Q: The target is the CRISPR-associated endoribonuclease Cas2: MKNMRCIYVVYDIQDDGLRSNLANILLFYGLHRVQYSVFNGLISMEDKYNLLREINSLSIGKEDKIHIFDLCKNCMSNAIMIGKIDEGKEHIIF

The starting binder is a nanobody, numbered sequentially: EVQLVESGGGLVQPGGSLRLSCAASGFTSSIYAMAWFRQAPGKEREFVAESQRDGRTEYGASVVGRFTMSRDDSKNTVYLQMNSLRAEDTAVYYCAALPLIIVDGKAIYWGQGTLVTVSS

A model of the two together, with the target as the first chain:
Amino acid sequence: MKNMRCIYVVYDIQDDGLRSNLANILLFYGLHRVQYSVFNGLISMEDKYNLLREINSLSIGKEDKIHIFDLCKNCMSNAIMIGKIDEGKEHIIF
Amino acid sequence: EVQLVESGGGLVQPGGSLRLSCAASGFTSSIYAMAWFRQAPGKEREFVAESQRDGRTEYGASVVGRFTMSRDDSKNTVYLQMNSLRAEDTAVYYCAALPLIIVDGKAIYWGQGTLVTVSS
């Protein structure tokens, strides 16, 4: 029973406290920070829906944005990444 | 107002079949995905099936091969055809919808559930 999803969560949150809270939720679900406001990782289908429920409980402001990309593994494996990548980087690889 | 209304639950004998429906209304944007979950007493909510905008469907391991999810876009409705039912399929079945555009911070909508009992 393995319905793992490749997801990216990208956000722009103004309030520092709310932004930190969202980051902690994403870490709890096993996602990794890959840029300041970008997390990615593998998540089960059940955990994806639990994460969405937790996001529902956030009181995001009118200027705040959260985008969630649910990607197939082939789509993710074809991603092109430009720029400095930490040596020994496993956070981007699924 | 966004609503998801499940129907079709009931009592059925082992080996039988049942078809659940979930009618969606009140959405102002496209729905990215619709899904079925179930929850038996004393257990965590379990993934059953998800249908995405592009037509791809995924099933939980406990139901693959027995359950089929389908949709009727003219009625804004998804269905769950459940065949070869077993006692362990007894649960409240919930419909969920993921809107493509998040409005008012709501990333997921849930229905109220429909009870399926599989018992001789």
């Amino acid at each position: 029973m393995k319905n793992m999803r490749c997801i990216y969560v990208v956000y722009d949150i103004q309030d520092d406290g709310l932004r930190s809270n969202l980051a902690n939720i994403l870490l709890f679900y096993g996602l990794h920070r890959v840029q300041y406001s970008v997390f990615n990782g593998l998540i089960s289908m059940e955990d994806k829906y639990n994460l969405l429920r937790e996001i529902n409980s956030l009181s995001i402001g009118k200027e705040d944005k959260i985008h969630i990309f649910d990607l197939c593994k082939n789509c993710m494996s074809n991603a092109i990444m430009i720029g400095k990548i930490d040596e020994g980087k496993e956070h981007i690889i699924f | 107002e966004v609503q998801l209304v499940e129907s079709g639950g009931g009592l059925v004998q082992p080996g039988g079949s049942l078809r659940l429906s979930c009618a969606a209304s009140g959405f102002t944007s496209s729905i990215y995905a619709m899904a079925w979950f179930r929850q038996a007493p004393g257990k965590e909510r379990e993934f059953v099936a998800e249908s995405q905008r592009d037509g791809r469907t995924e099933y939980g391991a406990s139901v693959v091969g027995r359950f089929t999810m389908s949709r009727d876009d003219s009625k804004n409705t998804v269905y769950l055809q459940m065949n070869s039912l077993r006692a362990e399929d007894t649960a409240v079945y919930y419909c969920a919808a993921l809107p493509l555009i998040i409005v008012d911070g709501k990333a997921i909508y849930w229905g109220q559930g429909t009870l399926v009992t599989v018992s001789s």

Where do they meet?

A: Mainly along the target's helical stretch from M45 to N56, with M1, N3, R5 and D70 alongside. The binder's framework residues F37 and F47 rest against this surface, CDR2 supplies salt bridges, and CDR3 reaches target L52 and N56. All structures and binding effects here come from prediction, not laboratory measurement.

Q: The first step combines I102R and A107M in CDR3. Binder I102 grazes target I66, while A107 touches L52 and forms a backbone hydrogen bond with N56. What does the pair do to binding?

A: It strengthens predicted binding and becomes the current lead. M107 keeps that bond and reaches target I55 and I68, although binder I108 loses its backbone bond to N56. R102 finds no lasting partner, so methionine's greater hydrophobic reach is the likelier, unproven, cause.

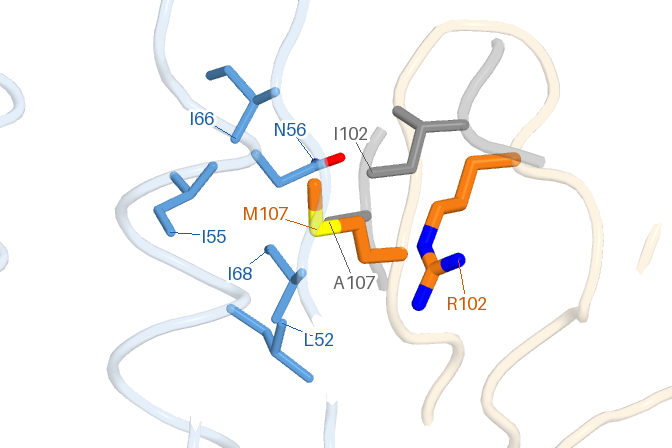
A107M and I102R near target L52, I55, N56, I66 and I68, with old side chains gray, new ones orange and target residues blue. Throughout, dashed lines are the polar contacts of just the one model drawn; the text counts only contacts that most of the models share.

Q: Binder A35, in CDR1, touches target Y49, and R56, in CDR2, lies against C72 near the like-charged R5. What happens to affinity with A35Y and R56I?

A: Predicted affinity falls sharply, and no reliable binding arrangement emerges. Tyrosine may not fit where alanine meets Y49, but R56I could share the blame.

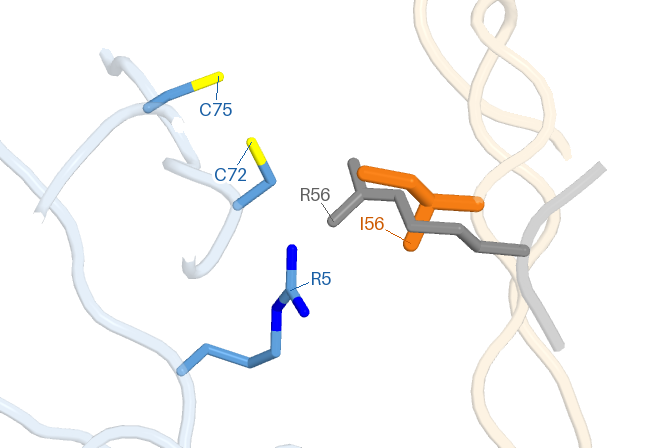
R56I near target R5, C72 and C75.

Q: Binder E50, in CDR2, touches target M45, forms a salt bridge with K48 and hydrogen-bonds to Y49, but sits near the acidic D70. How does E50Y change binding?

A: It badly erodes modelled binding, leaving the placement uncertain. Tyrosine adds bulk and cannot form the salt bridge, which apparently outweighs any relief from repulsion by D70.

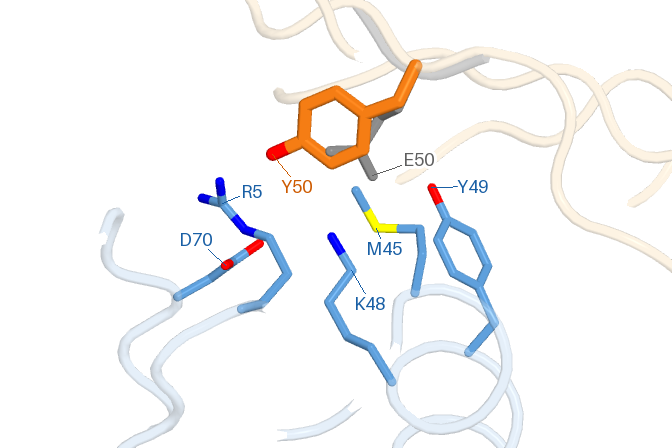
E50Y overlaid on the lead's pose, beside target R5, M45, K48, Y49 and D70.

Q: Binder V103, in CDR3, has no consistent target contact. Is V103E likely to gain or lose affinity?

A: Likely neither, so the current lead stays. Glutamate also finds no partner, which probably explains the indifference.

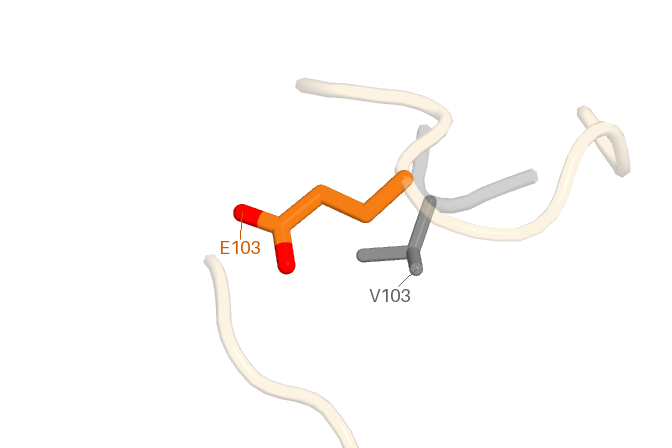
V103E, with no target residue close enough to draw.

Q: Next come E50R and E58D in CDR2. Binder E50 pairs with target K48, while E58 pairs with R5 and touches M45. What do they do to binding?

A: They greatly weaken predicted binding, with no dependable docked structure. Arginine would put a positive charge beside K48, and the shorter aspartate may struggle to reach R5.

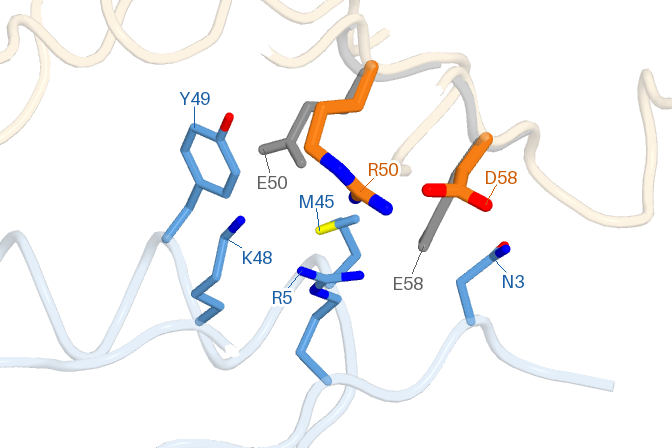
E50R and E58D overlaid on the lead's pose, near target N3, R5, M45, K48 and Y49.

Q: Binder Y59, in CDR2, bonds to target N3 through the backbone. In CDR3, V103 has no partner and I108 touches Y49 and L52. What happens to affinity with Y59V, V103E and I108L?

A: Computed affinity rises, and all three carry forward. V59 keeps the backbone bond and L108 adds target R53. Binder A61 gains a backbone bond to N3, A96 meets Y49 and K106 meets N56, while E58 leaves M45. V103E was neutral alone, so the other mutations probably help the binder settle.

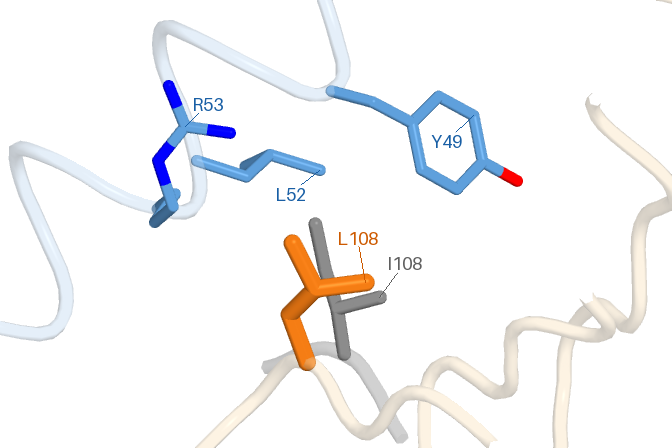
I108L against target Y49, L52 and R53.

Q: Binder K106, in CDR3, now rests against target N56. How does K106H change binding?

A: It leaves predicted binding about as is and is not kept. Histidine hydrogen-bonds to N56, but binder L108 loses touch with L52, perhaps cancelling the benefit.

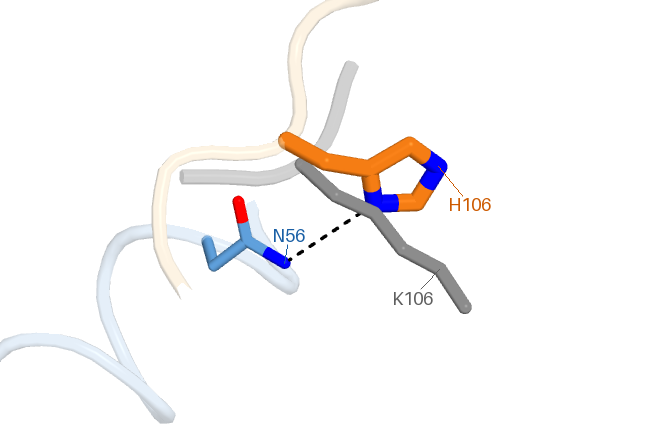
K106H beside target N56.

Q: In CDR3, binder L98 and L108 both contact target Y49 and L52, and L108 also meets R53. Is L98T with L108D likely to gain or lose affinity?

A: Likely to lose a great deal, and no convincing complex forms. Smaller, polar side chains probably strip the cover from this hydrophobic patch, even though aspartate could in principle pair with R53.

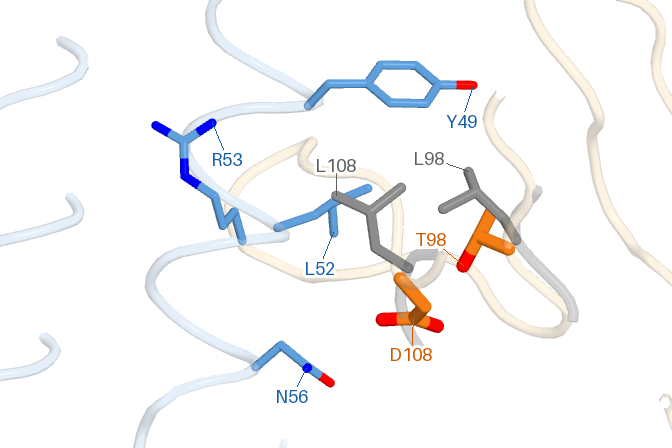
L98T and L108D overlaid on the lead's pose, near target Y49, L52, R53 and N56.

Q: Binder R102 only brushes target I60. What does R102T do to binding?

A: Nothing notable in the prediction, so arginine stays. T102 has no steady partner, while binder Q52 gains a hydrogen bond to D70 and A61 loses its bond to N3. Arginine seems dispensable in this lead.

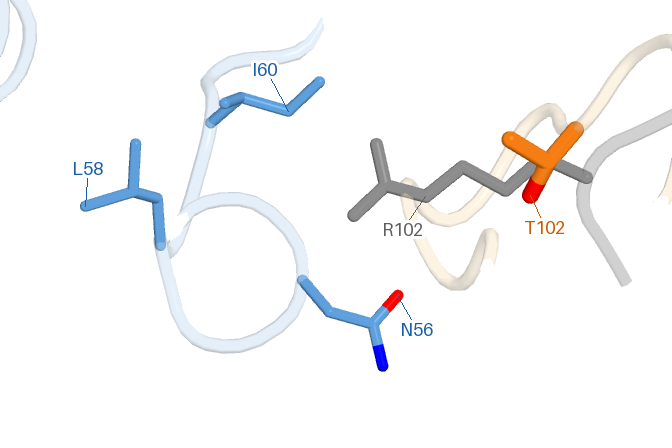
R102T near target N56, L58 and I60.

Q: Binder Q52, in CDR2, skims target R5 and D70, E58 bonds to N3 and R5, and L108 meets Y49, L52 and R53. What happens to affinity with Q52P, E58R and L108I?

A: Predicted affinity falls steeply, with no trustworthy placement. Earlier leads tolerated I108, so suspicion falls on the charge reversal beside R5, or on proline distorting CDR2.

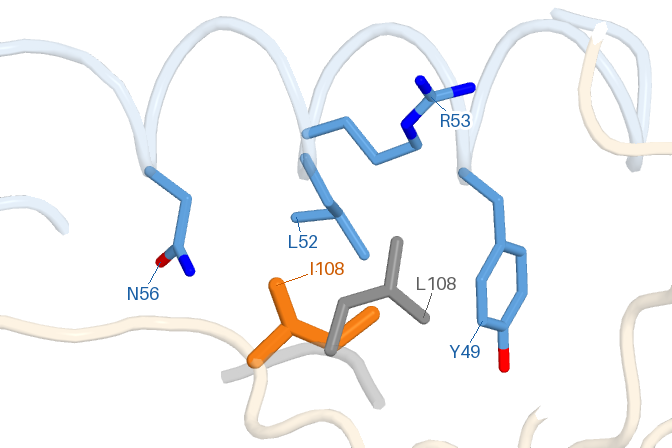
L108I near target Y49, L52, R53 and N56.

Q: Binder E50 bonds to target K48 and Y49, L98 touches Y49 and L52, and M107 lies against L52 and I55. How do E50Y, L98P and M107R together change binding?

A: They severely erode modelled binding, and the docking becomes unreliable. E50Y did that alone, so this step says little about the other two.

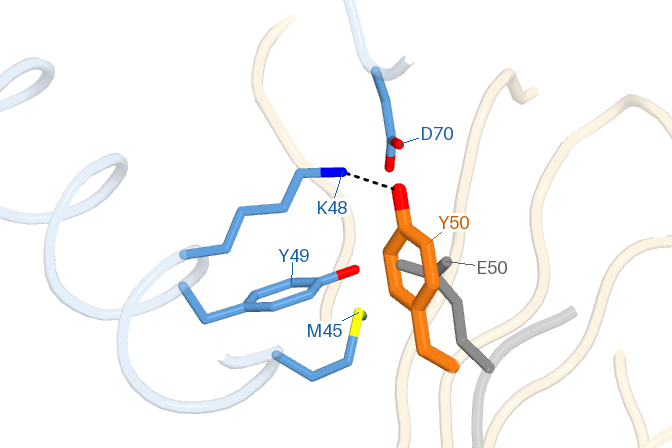
E50Y near target M45, K48, Y49 and D70.

Q: In CDR3, binder P99 has no regular partner and K106 touches target N56. Is P99H with K106P likely to gain or lose affinity?

A: Likely to gain, and this becomes the current lead. H99 makes no steady contact, P106 only grazes N56, and binder M107 loses I55. The contacts do not explain the gain, though relocating a proline might favorably shape the loop.

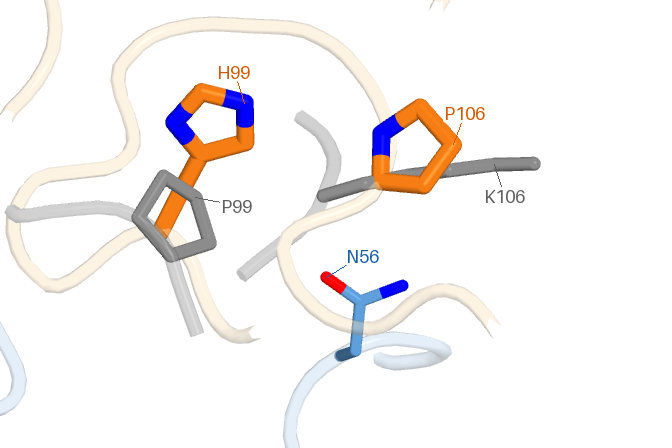
K106P and P99H, with target N56.

Q: Binder G105, in CDR3, makes no steady contact, and L108 now touches target Y49 and R53. What do G105S and L108Y do to binding?

A: They weaken predicted binding greatly. S105 skims N56, Y108 trades Y49 for L52, and binder A61 loses target M1. The larger ring may disturb the fit, or the loop may need glycine's flexibility.

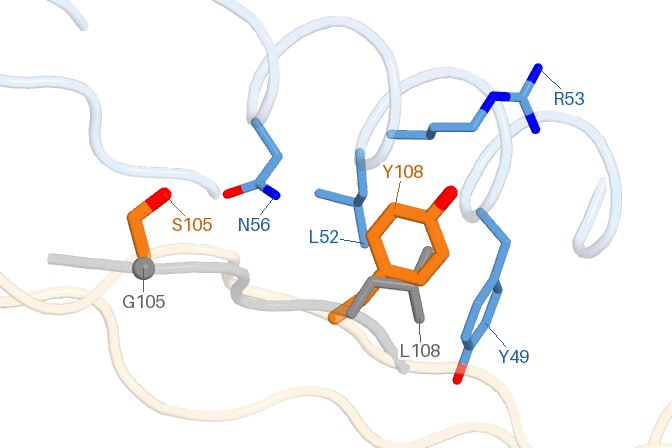
L108Y and G105S near target Y49, L52, R53 and N56.

Q: In the current lead, binder R102 hydrogen-bonds to the backbone of target N56, P106 grazes that residue, and M107 touches L52 and holds a backbone bond to N56. What happens to affinity with R102I, P106K and M107P?

A: Computed affinity falls. K106 and P107 both touch N56, but the bonds from 102 and 107 disappear, as does 107's contact with L52. Binder R45 also approaches the like-charged R53. Proline lacks a backbone NH, making M107P a plausible contributor.

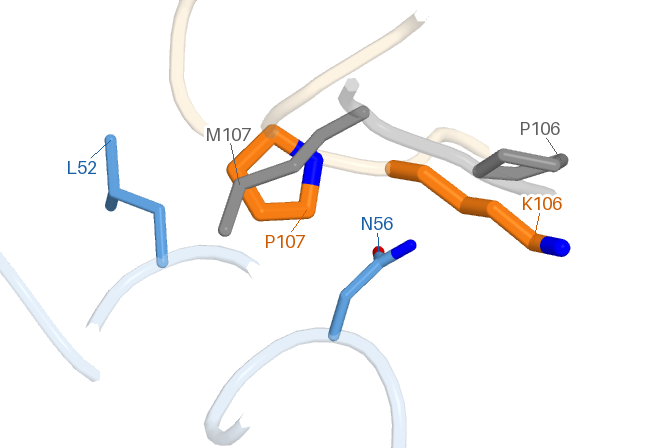
M107P and P106K near target L52 and N56.

Q: Starting from that same methionine against target L52 and N56, how does M107F alone change binding?

A: It boosts predicted binding and becomes the current lead. F107 keeps those contacts and the backbone bond while adding I55, and binder L108 gains a backbone bond to N56. The broad ring probably covers the hydrophobic surface more fully.

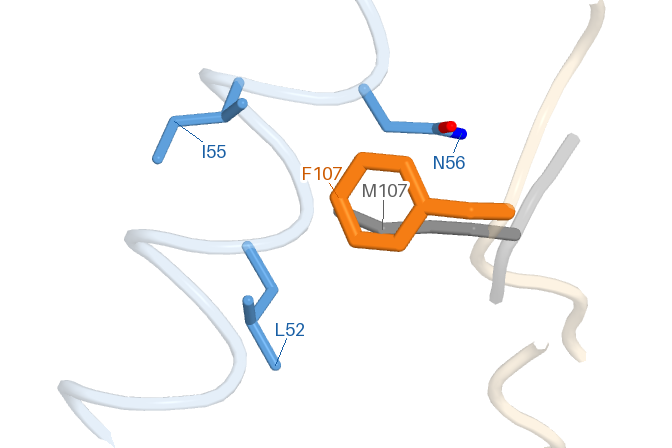
M107F against target L52, I55 and N56.

Q: Binder L108 now touches target Y49, L52, R53 and N56, with that backbone bond. Is L108Y alone likely to gain or lose affinity?

A: Likely to lose heavily. Y108 keeps the same partners, but the binder's framework W110 loses Y49. The contacts explain this only partly, though both tyrosine variants fit the idea that the ring crowds this spot.

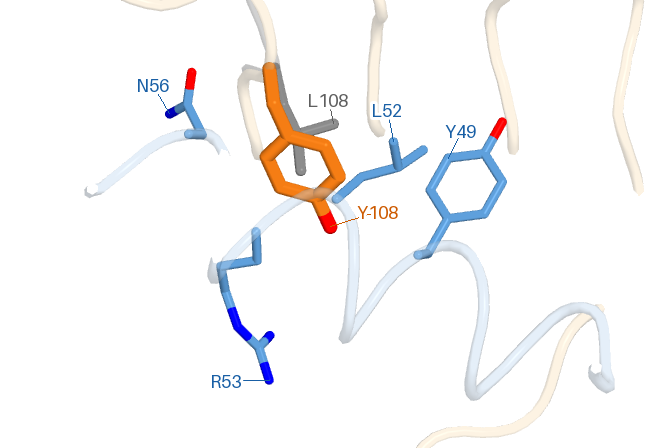
L108Y near target Y49, L52, R53 and N56.

Q: Which design is best overall?

A: The M107F lead, with a confidently modelled interface and far better predicted binding than the start. It carries Y59V, P99H, I102R, V103E, K106P, A107F and I108L.

Its sequence is: EVQLVESGGGLVQPGGSLRLSCAASGFTSSIYAMAWFRQAPGKEREFVAESQRDGRTEVGASVVGRFTMSRDDSKNTVYLQMNSLRAEDTAVYYCAALHLIREDGPFLYWGQGTLVTVSS

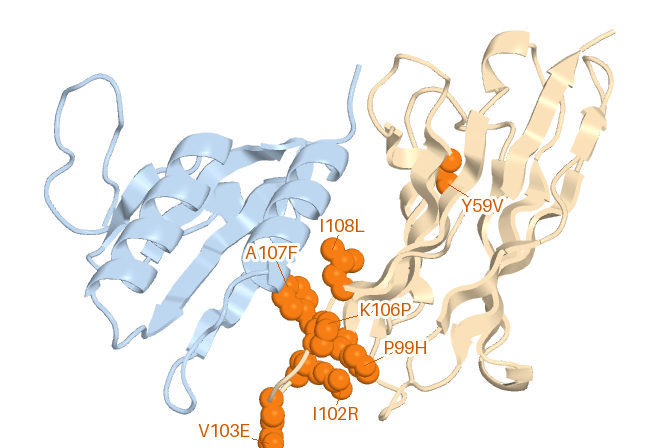
The final complex, with the target pale blue, the binder pale orange and mutated side chains as orange spheres.

Q: What does this target want from a binder?

A: The predictions favor hydrophobic cover for target Y49, L52 and I55, with phenylalanine at binder 107, leucine at 108 and probably leucine at 98. Binder A35, A96 and W110 also surround Y49, while F37 and F47 cover M45 and E46. Glutamates at 50 and 58 suit target K48 and R5, and backbone bonds secure N3 and N56. Binder 102 and 103 appear more forgiving.

The predictions disfavor tyrosine at 50 or 108. Less certainly, since these mutations came in combination, they argue against bulk at 35, positive charge at 50 or 58, polar replacements at 98 and 108, and proline at 107.